Biochemist: A loop leucine, flanked by a proline and an arginine, sits in this site on a ThuA-like domain-containing protein from Actinomycetes.

The target sequence is: MTTHDPESTGVRIIALVSSPNRPAQMGATPVVAHDPIERVDIYDFAHLNLDGVTGILITGMCDQEFLSRQQPKLEAFVRAGGRVLINGHVTKPFLPGLPKWRKLMFSRPEDLVIEPANPHPIWQGIDLADVLYRTGVPGAHTRAELEQIGVAGFYGRGYAVRLPADATVINTIGPLRAPIDYAFPLGDGEVAVHQGLDLEAFPDAPGTTLGSFAPNVRAWLGSTR

The starting 86-residue minibinder is: RLSHEELYRGFQAAFDELARRRGMSPAELLNELIDAVDDRDDFRRFLRDFLDDNFQDPDDKARIAFYMLHFLGLDDDDIDDFIDDL

Backbone model:
């Protein structure tokens, strides 16, 4: 294949980002020459040609007010069979059926136990024991104490309510089984939501299964079905 | 008096059973509780019945009540007042 016909032989996945020009020190991942994910300024989305795109990834820091104004285009993409992965809290719903987040309140770190509810390809091969809850109890711990028990949460202290009736809850937190990962169909496509850190950015590392997120996300977003 | 783990599992089991009896998924029941907590008098009656149906020790009941109300968004002062009226 020549450079004139790359879309006929390749997988095209778009990541919508709010700050494509941000310096690398803001946690941006260096461009990888073989990464099928094409990072696109979210504000260019209205004029972006989606031909050949199978999946759209939305990072946790995206401008959701802007996305809500782009709903017709994004919705048409999903209804036509496209897949969308949303990372982070949904503060302004921008697709039909997409629930708004609710703040996760807890009394003790033990109340933050993650439990699987239903399988999903993005979570294939992930051992939930590797997903560290490092969120502190509000008001009960100093910074030093949180560092001893873990302070960086895999999930951003939120959950979803009022999911579509045909949604699949993937993982829950706490004894009330609050949904923190879920997916639902929309037309011929599917929307998946992870209420936490960008799954596609976890590096492969010895001794943990979390490195499987990156290939799992790419495979799911790159699927032609 | 239950350990933390026993309390957590007992609470979870009670919640699951309530969802099953109402013909709801756990997610649907959670939605119902979030909506119901805004009517404090009716929710207090529900919570009292839920605790009495599933737990024996008053301290365990208070711990579960605090957890549920906190999770549903009440601040500590409102929770203390709510529990005092149970």
């Amino acid at each position: 294949m020549t450079t004139h016909d790359p879309e006929s032989t390749g997988v095209r996945i778009i990541a919508l980002v709010s700050s494509p020009n941000r310096p690398a020190q803001m946690g941006a991942t260096p461009v990888v020459a073989h990464d099928p994910i094409e990072r696109v300024d979210i504000y260019d989305f209205a004029h972006l040609n989606l031909d050949g795109v199978t999946g759209i990834l939305i990072t946790g820091m995206c401008d959701q007010e802007f996305l809500s104004r782009q709903q017709p285009k994004l919705e048409a993409f999903v209804r036509a069979g496209g897949r969308v992965l949303i990372n982070g809290h949904v503060t302004k719903p921008f697709l039909p059926g997409l629930p708004k987040w609710r703040k996760l309140m807890f009394s003790r770190p033990e109340d933050l136990v993650i439990e699987p509810a239903n399988p999903h390809p993005i979570w294939q091969g992930i051992d939930l024991a590797d997903v560290l809850y490092r969120t502190g109890v509000p008001g009960a711990h100093t910074r030093a104490e949180l560092e001893q028990i873990g302070v960086a949460g895999f999930y951003g202290r939120g959950y979803a309510v009022r999911l579509p009736a045909d949604a699949t809850v993937i993982n829950t937190i706490g004894p009330l089984r609050a949904p923190i990962d879920y997916a639902f169909p929309l037309g011929d496509g599917e929307v998946a939501v992870h209420q936490g850190l960008d799954l596609e950015a976890f590096p492969d590392a010895p001794g943990t299964t979390l490195g499987s997120f990156a290939p799992n996300v790419r495979a799911w977003l790159g699927s032609t079905r | 008096r239950l350990s933390h783990e026993e309390l957590y599992r007992g609470f979870q089991a009670a919640f699951d059973e309530l969802a099953r009896r109402r013909g709801m998924s756990p997610a649907e029941l959670l939605n119902e509780l979030i909506d119901a907590v805004d009517d404090r008098d009716d929710f207090r009656r529900f919570l009292r019945d839920f605790l009495d149906d599933n737990f024996q020790d008053p301290d365990d009941k208070a711990r579960i009540a605090f957890y549920m109300l906190h999770f549903l968004g009440l601040d500590d002062d409102d929770i203390d007042d709510f529990i005092d009226d149970l």

How do they meet?

Structural biologist: Binder helices 1, 2 and 4 surround that leucine, target Leu176, and its neighbors. All structures and binding effects here are computed, so experiments might show something different.

Biochemist: What does Q12F/L30Y do?

Structural biologist: Predicted affinity is about unchanged, so the start remains the running best. On helix 1, binder Gln12 hydrogen-bonds to target Glu115, while Leu30 on helix 2 rests against target Tyr159, Leu176 and Ala178. The edited binder docks differently, with both new rings against target Met61.

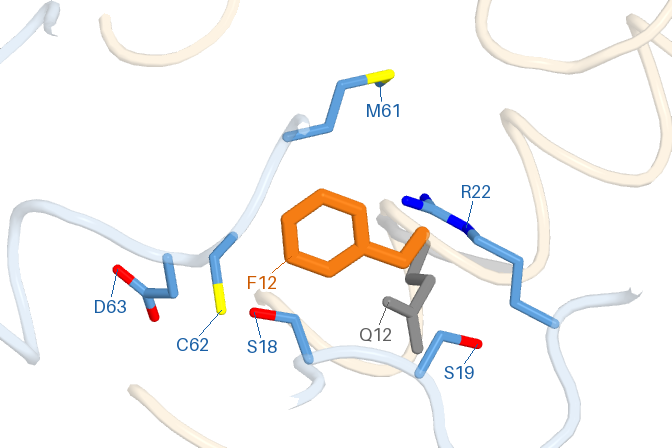
Q12F near target Ser18 and Met61, with the old side chain superimposed in gray, the new one orange and target residues blue. The close-ups each come from a single predicted structure, whose polar contacts are dashed; only those that persist from model to model count as bonds in the text.

Biochemist: And Q12A/Y67F?

Structural biologist: This is also computed to be roughly neutral, and is not kept. Binder Gln12 and helix 4's Tyr67 both touch target Pro175 originally. The pose changes, and neither replacement finds a lasting partner. The contacts don't explain the tie.

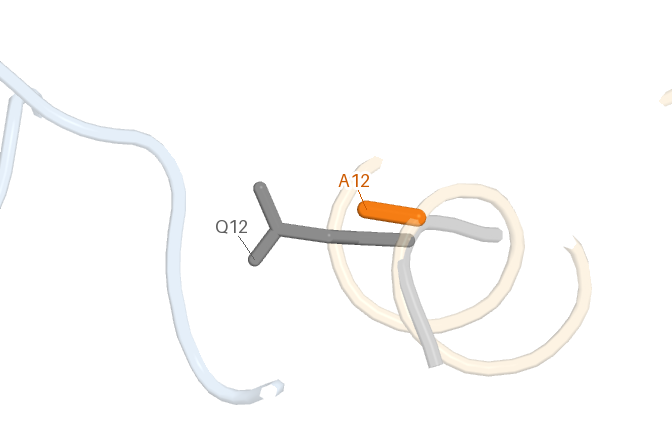
Q12A, with no target residue near enough to draw.

Biochemist: What about N31A/F71Y?

Structural biologist: That design is predicted to bind worse. Alanine cannot make binder Asn31's side-chain hydrogen bond to the backbone of target Arg162. Tyrosine adds a hydroxyl where Phe71, on helix 4, nestles among target Leu104, Tyr159, Leu176 and Ala178. Either could hurt, but the new placement is uncertain.

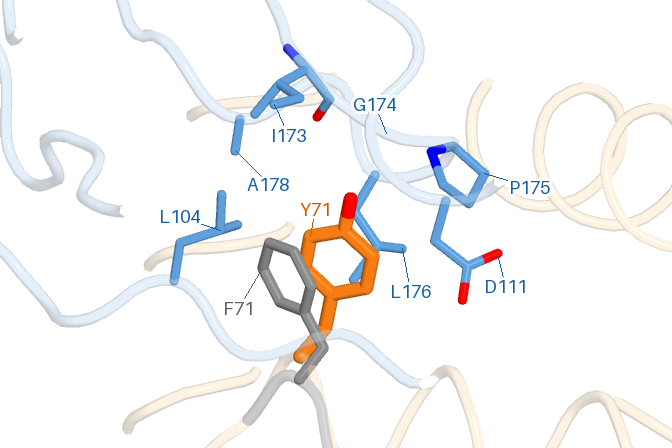
F71Y overlaid on the earlier pose, near target Leu104, Leu176 and Ala178.

Biochemist: How does L72Q/G73E fare?

Structural biologist: It is expected to reduce affinity sharply. Binder Leu72 hydrogen-bonds through its backbone to target Arg102, while Gly73, in the following loop, has no stable contact. No reliable pose emerges, though the edits may disturb the turn out of helix 4.

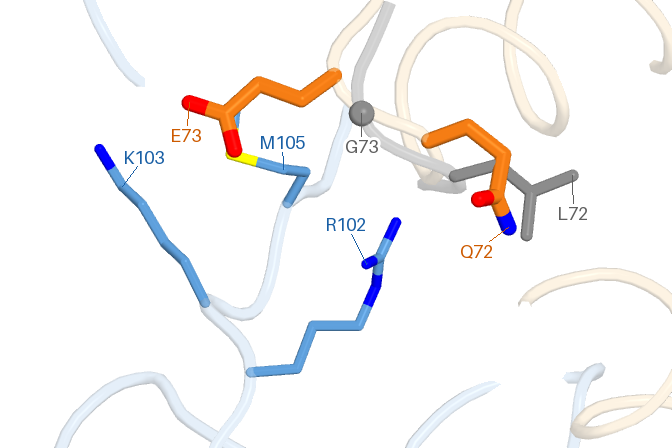
L72Q/G73E overlaid on the earlier pose, near target Arg102, Lys103 and Met105.

Biochemist: And I34V?

Structural biologist: It is predicted to stabilize the complex and becomes the running best. Ile34 on helix 2 touches target Arg102, Tyr159 and Val161. Valine keeps only Arg102, while binder Leu30 gains target Val161. Removing one carbon may let the helix settle more comfortably.

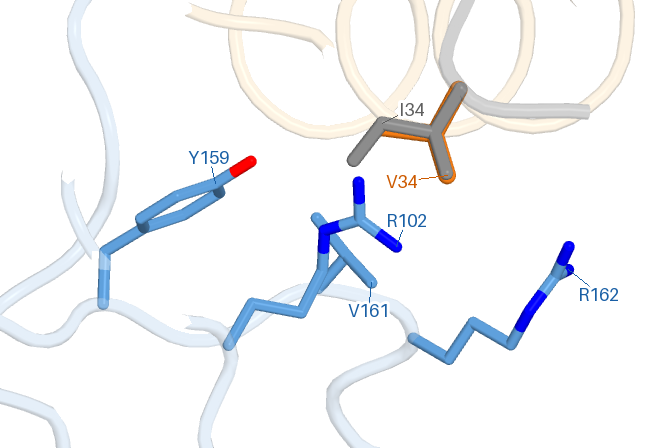
I34V beside target Arg102, Tyr159 and Val161.

Biochemist: With Val34 in place, what does N31D/H70Y do?

Structural biologist: The pair is computed to be strongly unfavorable. Binder Asn31 contacts target Arg162, and His70 on helix 4 lies against target Met105 and Phe106. In the altered pose, Asp31 meets target Ala152 and Gly156, while Tyr70 only grazes target Thr91 and Lys100, apparently a poor exchange.

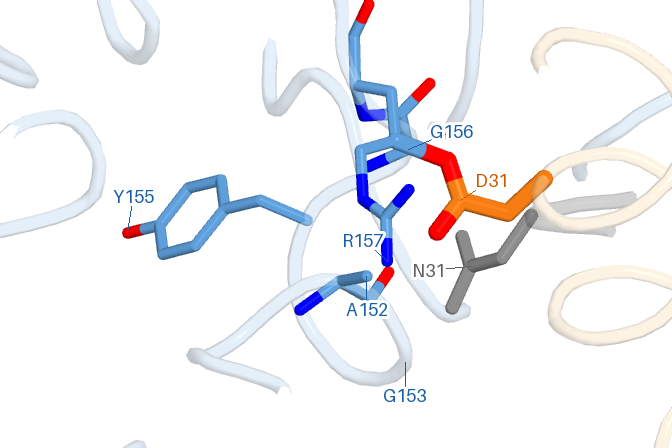
N31D near target Ala152 and Gly156, with the old binder superimposed.

Biochemist: What about H4Q/H70M?

Structural biologist: Predicted binding is much worse. His4 on helix 1 hydrogen-bonds to target Asp111, whereas glutamine leans on target Arg108. Binder Met70 retains target Met105 and Phe106 and adds Ser107. The lost bond may outweigh the added packing, but neither edit is isolated.

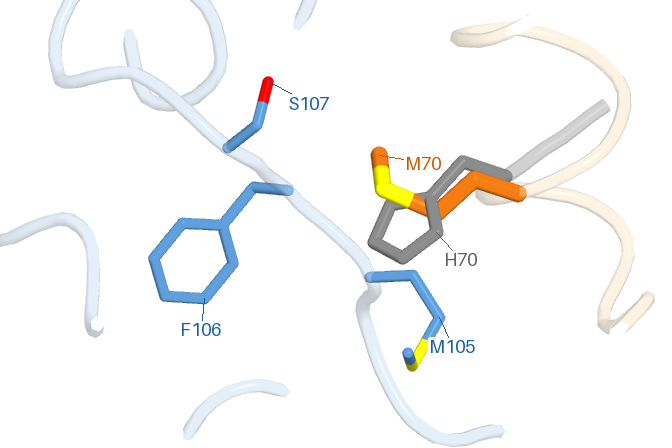
H70M against target Met105, Phe106 and Ser107.

Biochemist: And H4N/F71I?

Structural biologist: These are predicted to destabilize the complex greatly. The shorter asparagine may miss target Asp111, and isoleucine, branched near its backbone, may fit poorly in Phe71's place beside target Leu176. Without a dependable pose, both ideas are tentative.

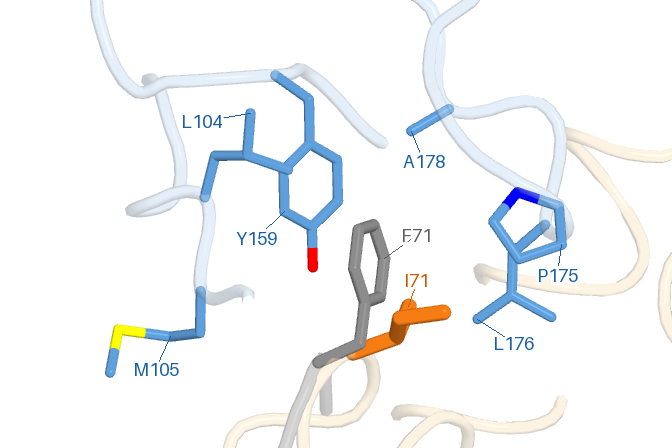
F71I overlaid on the earlier pose, near target Leu104, Tyr159 and Leu176.

Biochemist: What happens with D35A/F71Y?

Structural biologist: Expected affinity falls steeply. Alanine removes the salt bridge from Asp35 on helix 2 to target Arg162, and the docking becomes uncertain. Both designs containing Tyr71 lose ground, suggesting that the hydrophobic patch dislikes a hydroxyl, although each carries another edit.

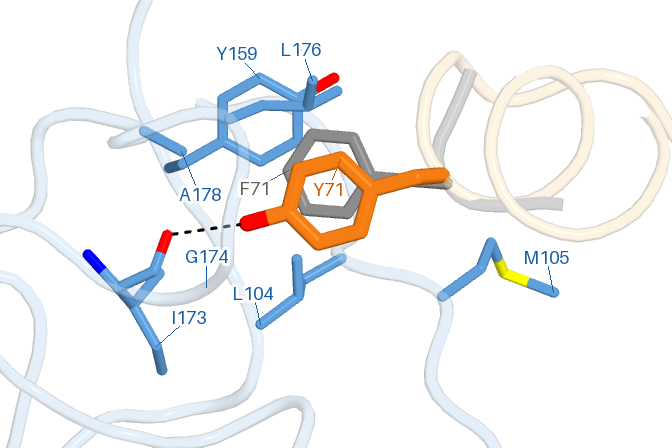
F71Y near target Leu104, Tyr159 and Leu176.

Biochemist: How about R9V/Q12A?

Structural biologist: It is computed to be unfavorable. Target Glu115 loses both a salt bridge from binder Arg9 and a hydrogen bond from Gln12. Val9 makes no persistent contact, and Ala12 touches only target Pro175. Helix 1 probably benefits from offering that glutamate a polar partner in this pose.

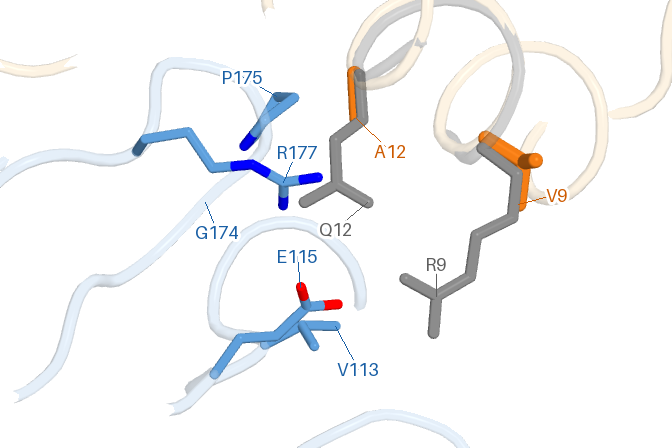
R9V/Q12A near target Glu115, Pro175 and Arg177.

Biochemist: And Q12R?

Structural biologist: This design is predicted to bind far worse. Arginine could in principle replace Gln12's hydrogen bond to target Glu115 with a salt bridge. Instead, the binder docks differently, with Arg12 hydrogen-bonding to target Ser18 and the backbone of Met61.

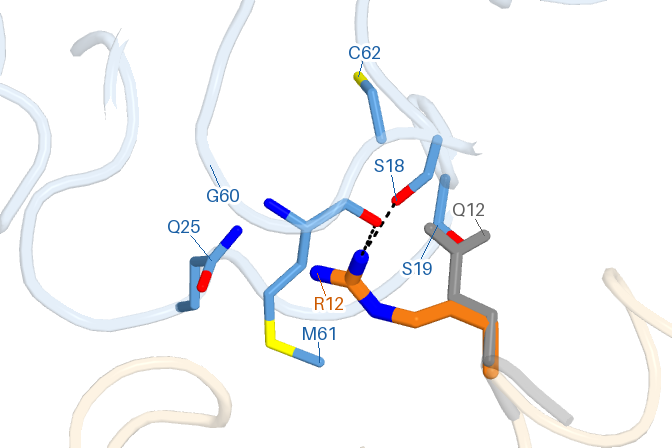
Q12R near target Ser18 and Met61, with the old binder superimposed.

Biochemist: What does F11L/Q12R do?

Structural biologist: It is expected to enhance affinity, and both edits join Val34 in the running best. Binder Leu11 keeps phenylalanine's contacts with target Pro175 and Leu176. Arg12 takes over Arg9's salt bridge to target Glu115, despite the nearby positive charge of target Arg177. Since Q12R alone fares badly, Leu11 makes the difference, perhaps by leaving room for arginine. Its effect without Arg12 is unknown.

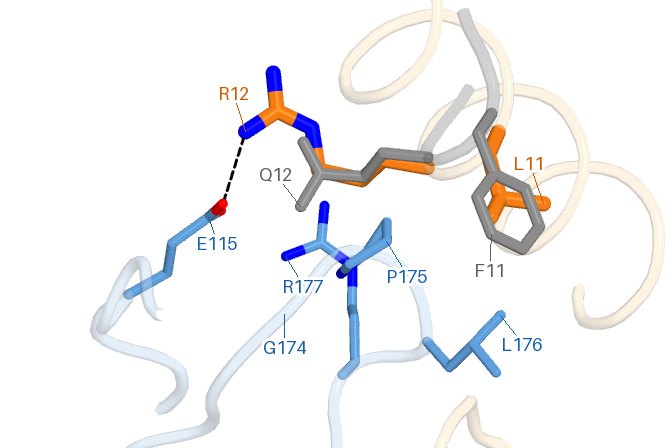
F11L/Q12R beside target Glu115, Pro175, Leu176 and Arg177.

Biochemist: What about H4D?

Structural biologist: The edit is predicted to destabilize the complex. Binder His4 hydrogen-bonds to target Arg108 and Asp111. Aspartate forms a salt bridge with Arg108, but loses the Asp111 bond and approaches target Glu110, where repulsion may help outweigh the gain.

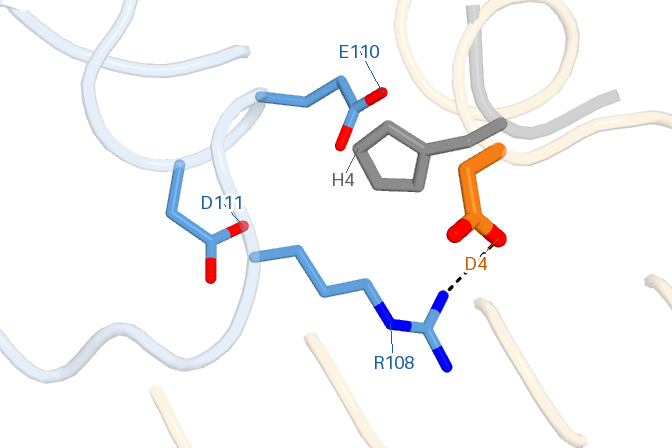
H4D among target Arg108, Glu110 and Asp111.

Biochemist: And N31G/F71L?

Structural biologist: That pair is computed to be favorable and is carried forward. Binder Gly31 uses its backbone to hydrogen-bond to target Arg162, Asn31's former partner. Leu71 gives up the ring's contacts with target Leu104 and Tyr159, keeps Leu176 and gains Pro175. Binder Tyr8 and Tyr67 add hydrogen bonds to the target's Gly174 backbone and Asp111, respectively. The helices may seat more closely, though neither edit can be credited alone.

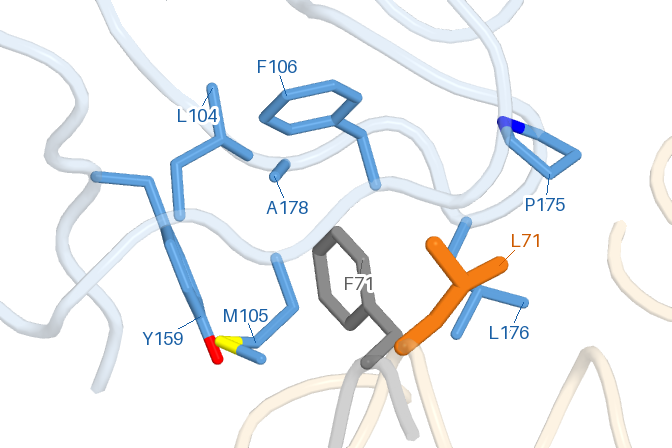
F71L among target Leu104, Tyr159, Pro175 and Leu176.

Biochemist: What does H4D do on this background?

Structural biologist: It is expected to reduce affinity greatly. Binder His4 touches target Arg108 and bonds to Asp111, whereas Asp4 sits near target Glu110 with no compensating salt bridge. The hydrogen bonds from binder Tyr8 to target Gly174 and from binder Gly31 to target Arg162 also disappear.

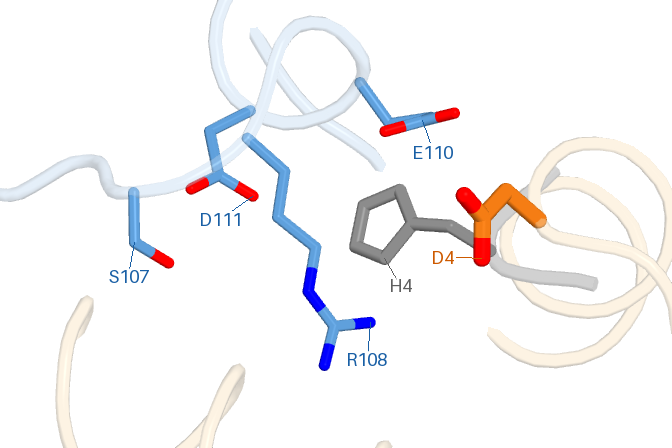
H4D near target Ser107, Arg108, Glu110 and Asp111.

Biochemist: Which design is best overall?

Structural biologist: The one carrying F11L/Q12R/N31G/I34V/F71L, which is predicted to bind far better than the start.

Its sequence is: RLSHEELYRGLRAAFDELARRRGMSPAELLGELVDAVDDRDDFRRFLRDFLDDNFQDPDDKARIAFYMLHLLGLDDDDIDDFIDDL

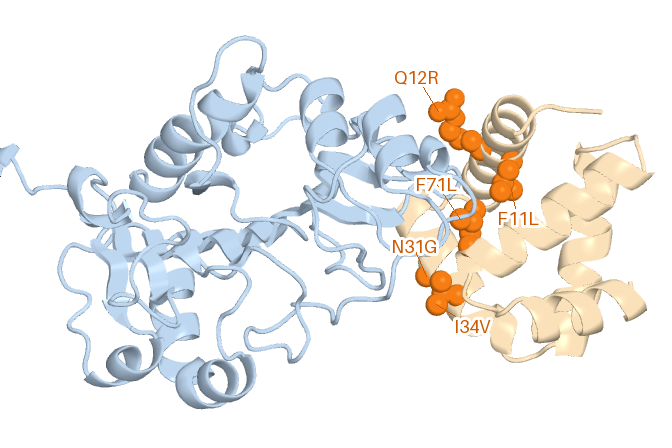
The final complex, with the target pale blue, the binder pale orange and side chains that differ from the start as orange spheres.

Biochemist: So what does this target want from a binder?

Structural biologist: The predictions favor a hydrophobic center, with binder Leu11, Phe15, Leu30, Leu71 and Leu72 around target Leu176, and binder Tyr8 and Tyr67 against target Pro175. Modest size appears useful in particular settings: valine at 34, leucine at 11 together with Arg12, and leucine at 71 together with Gly31.

Around that center, they favor complementary polar partners: binder His4 and Tyr67 for target Asp111, Arg12 for target Glu115, Asp16 for target Arg177, and Glu32 and Asp35 for target Arg162. Binder His70 covers the target loop at Phe106.

They argue against aspartate at binder position 4 and against Arg12 beside Phe11. Less certainly, because those edits come in pairs, they disfavor tyrosine or isoleucine at 71 and replacing His70, Leu72 or Gly73.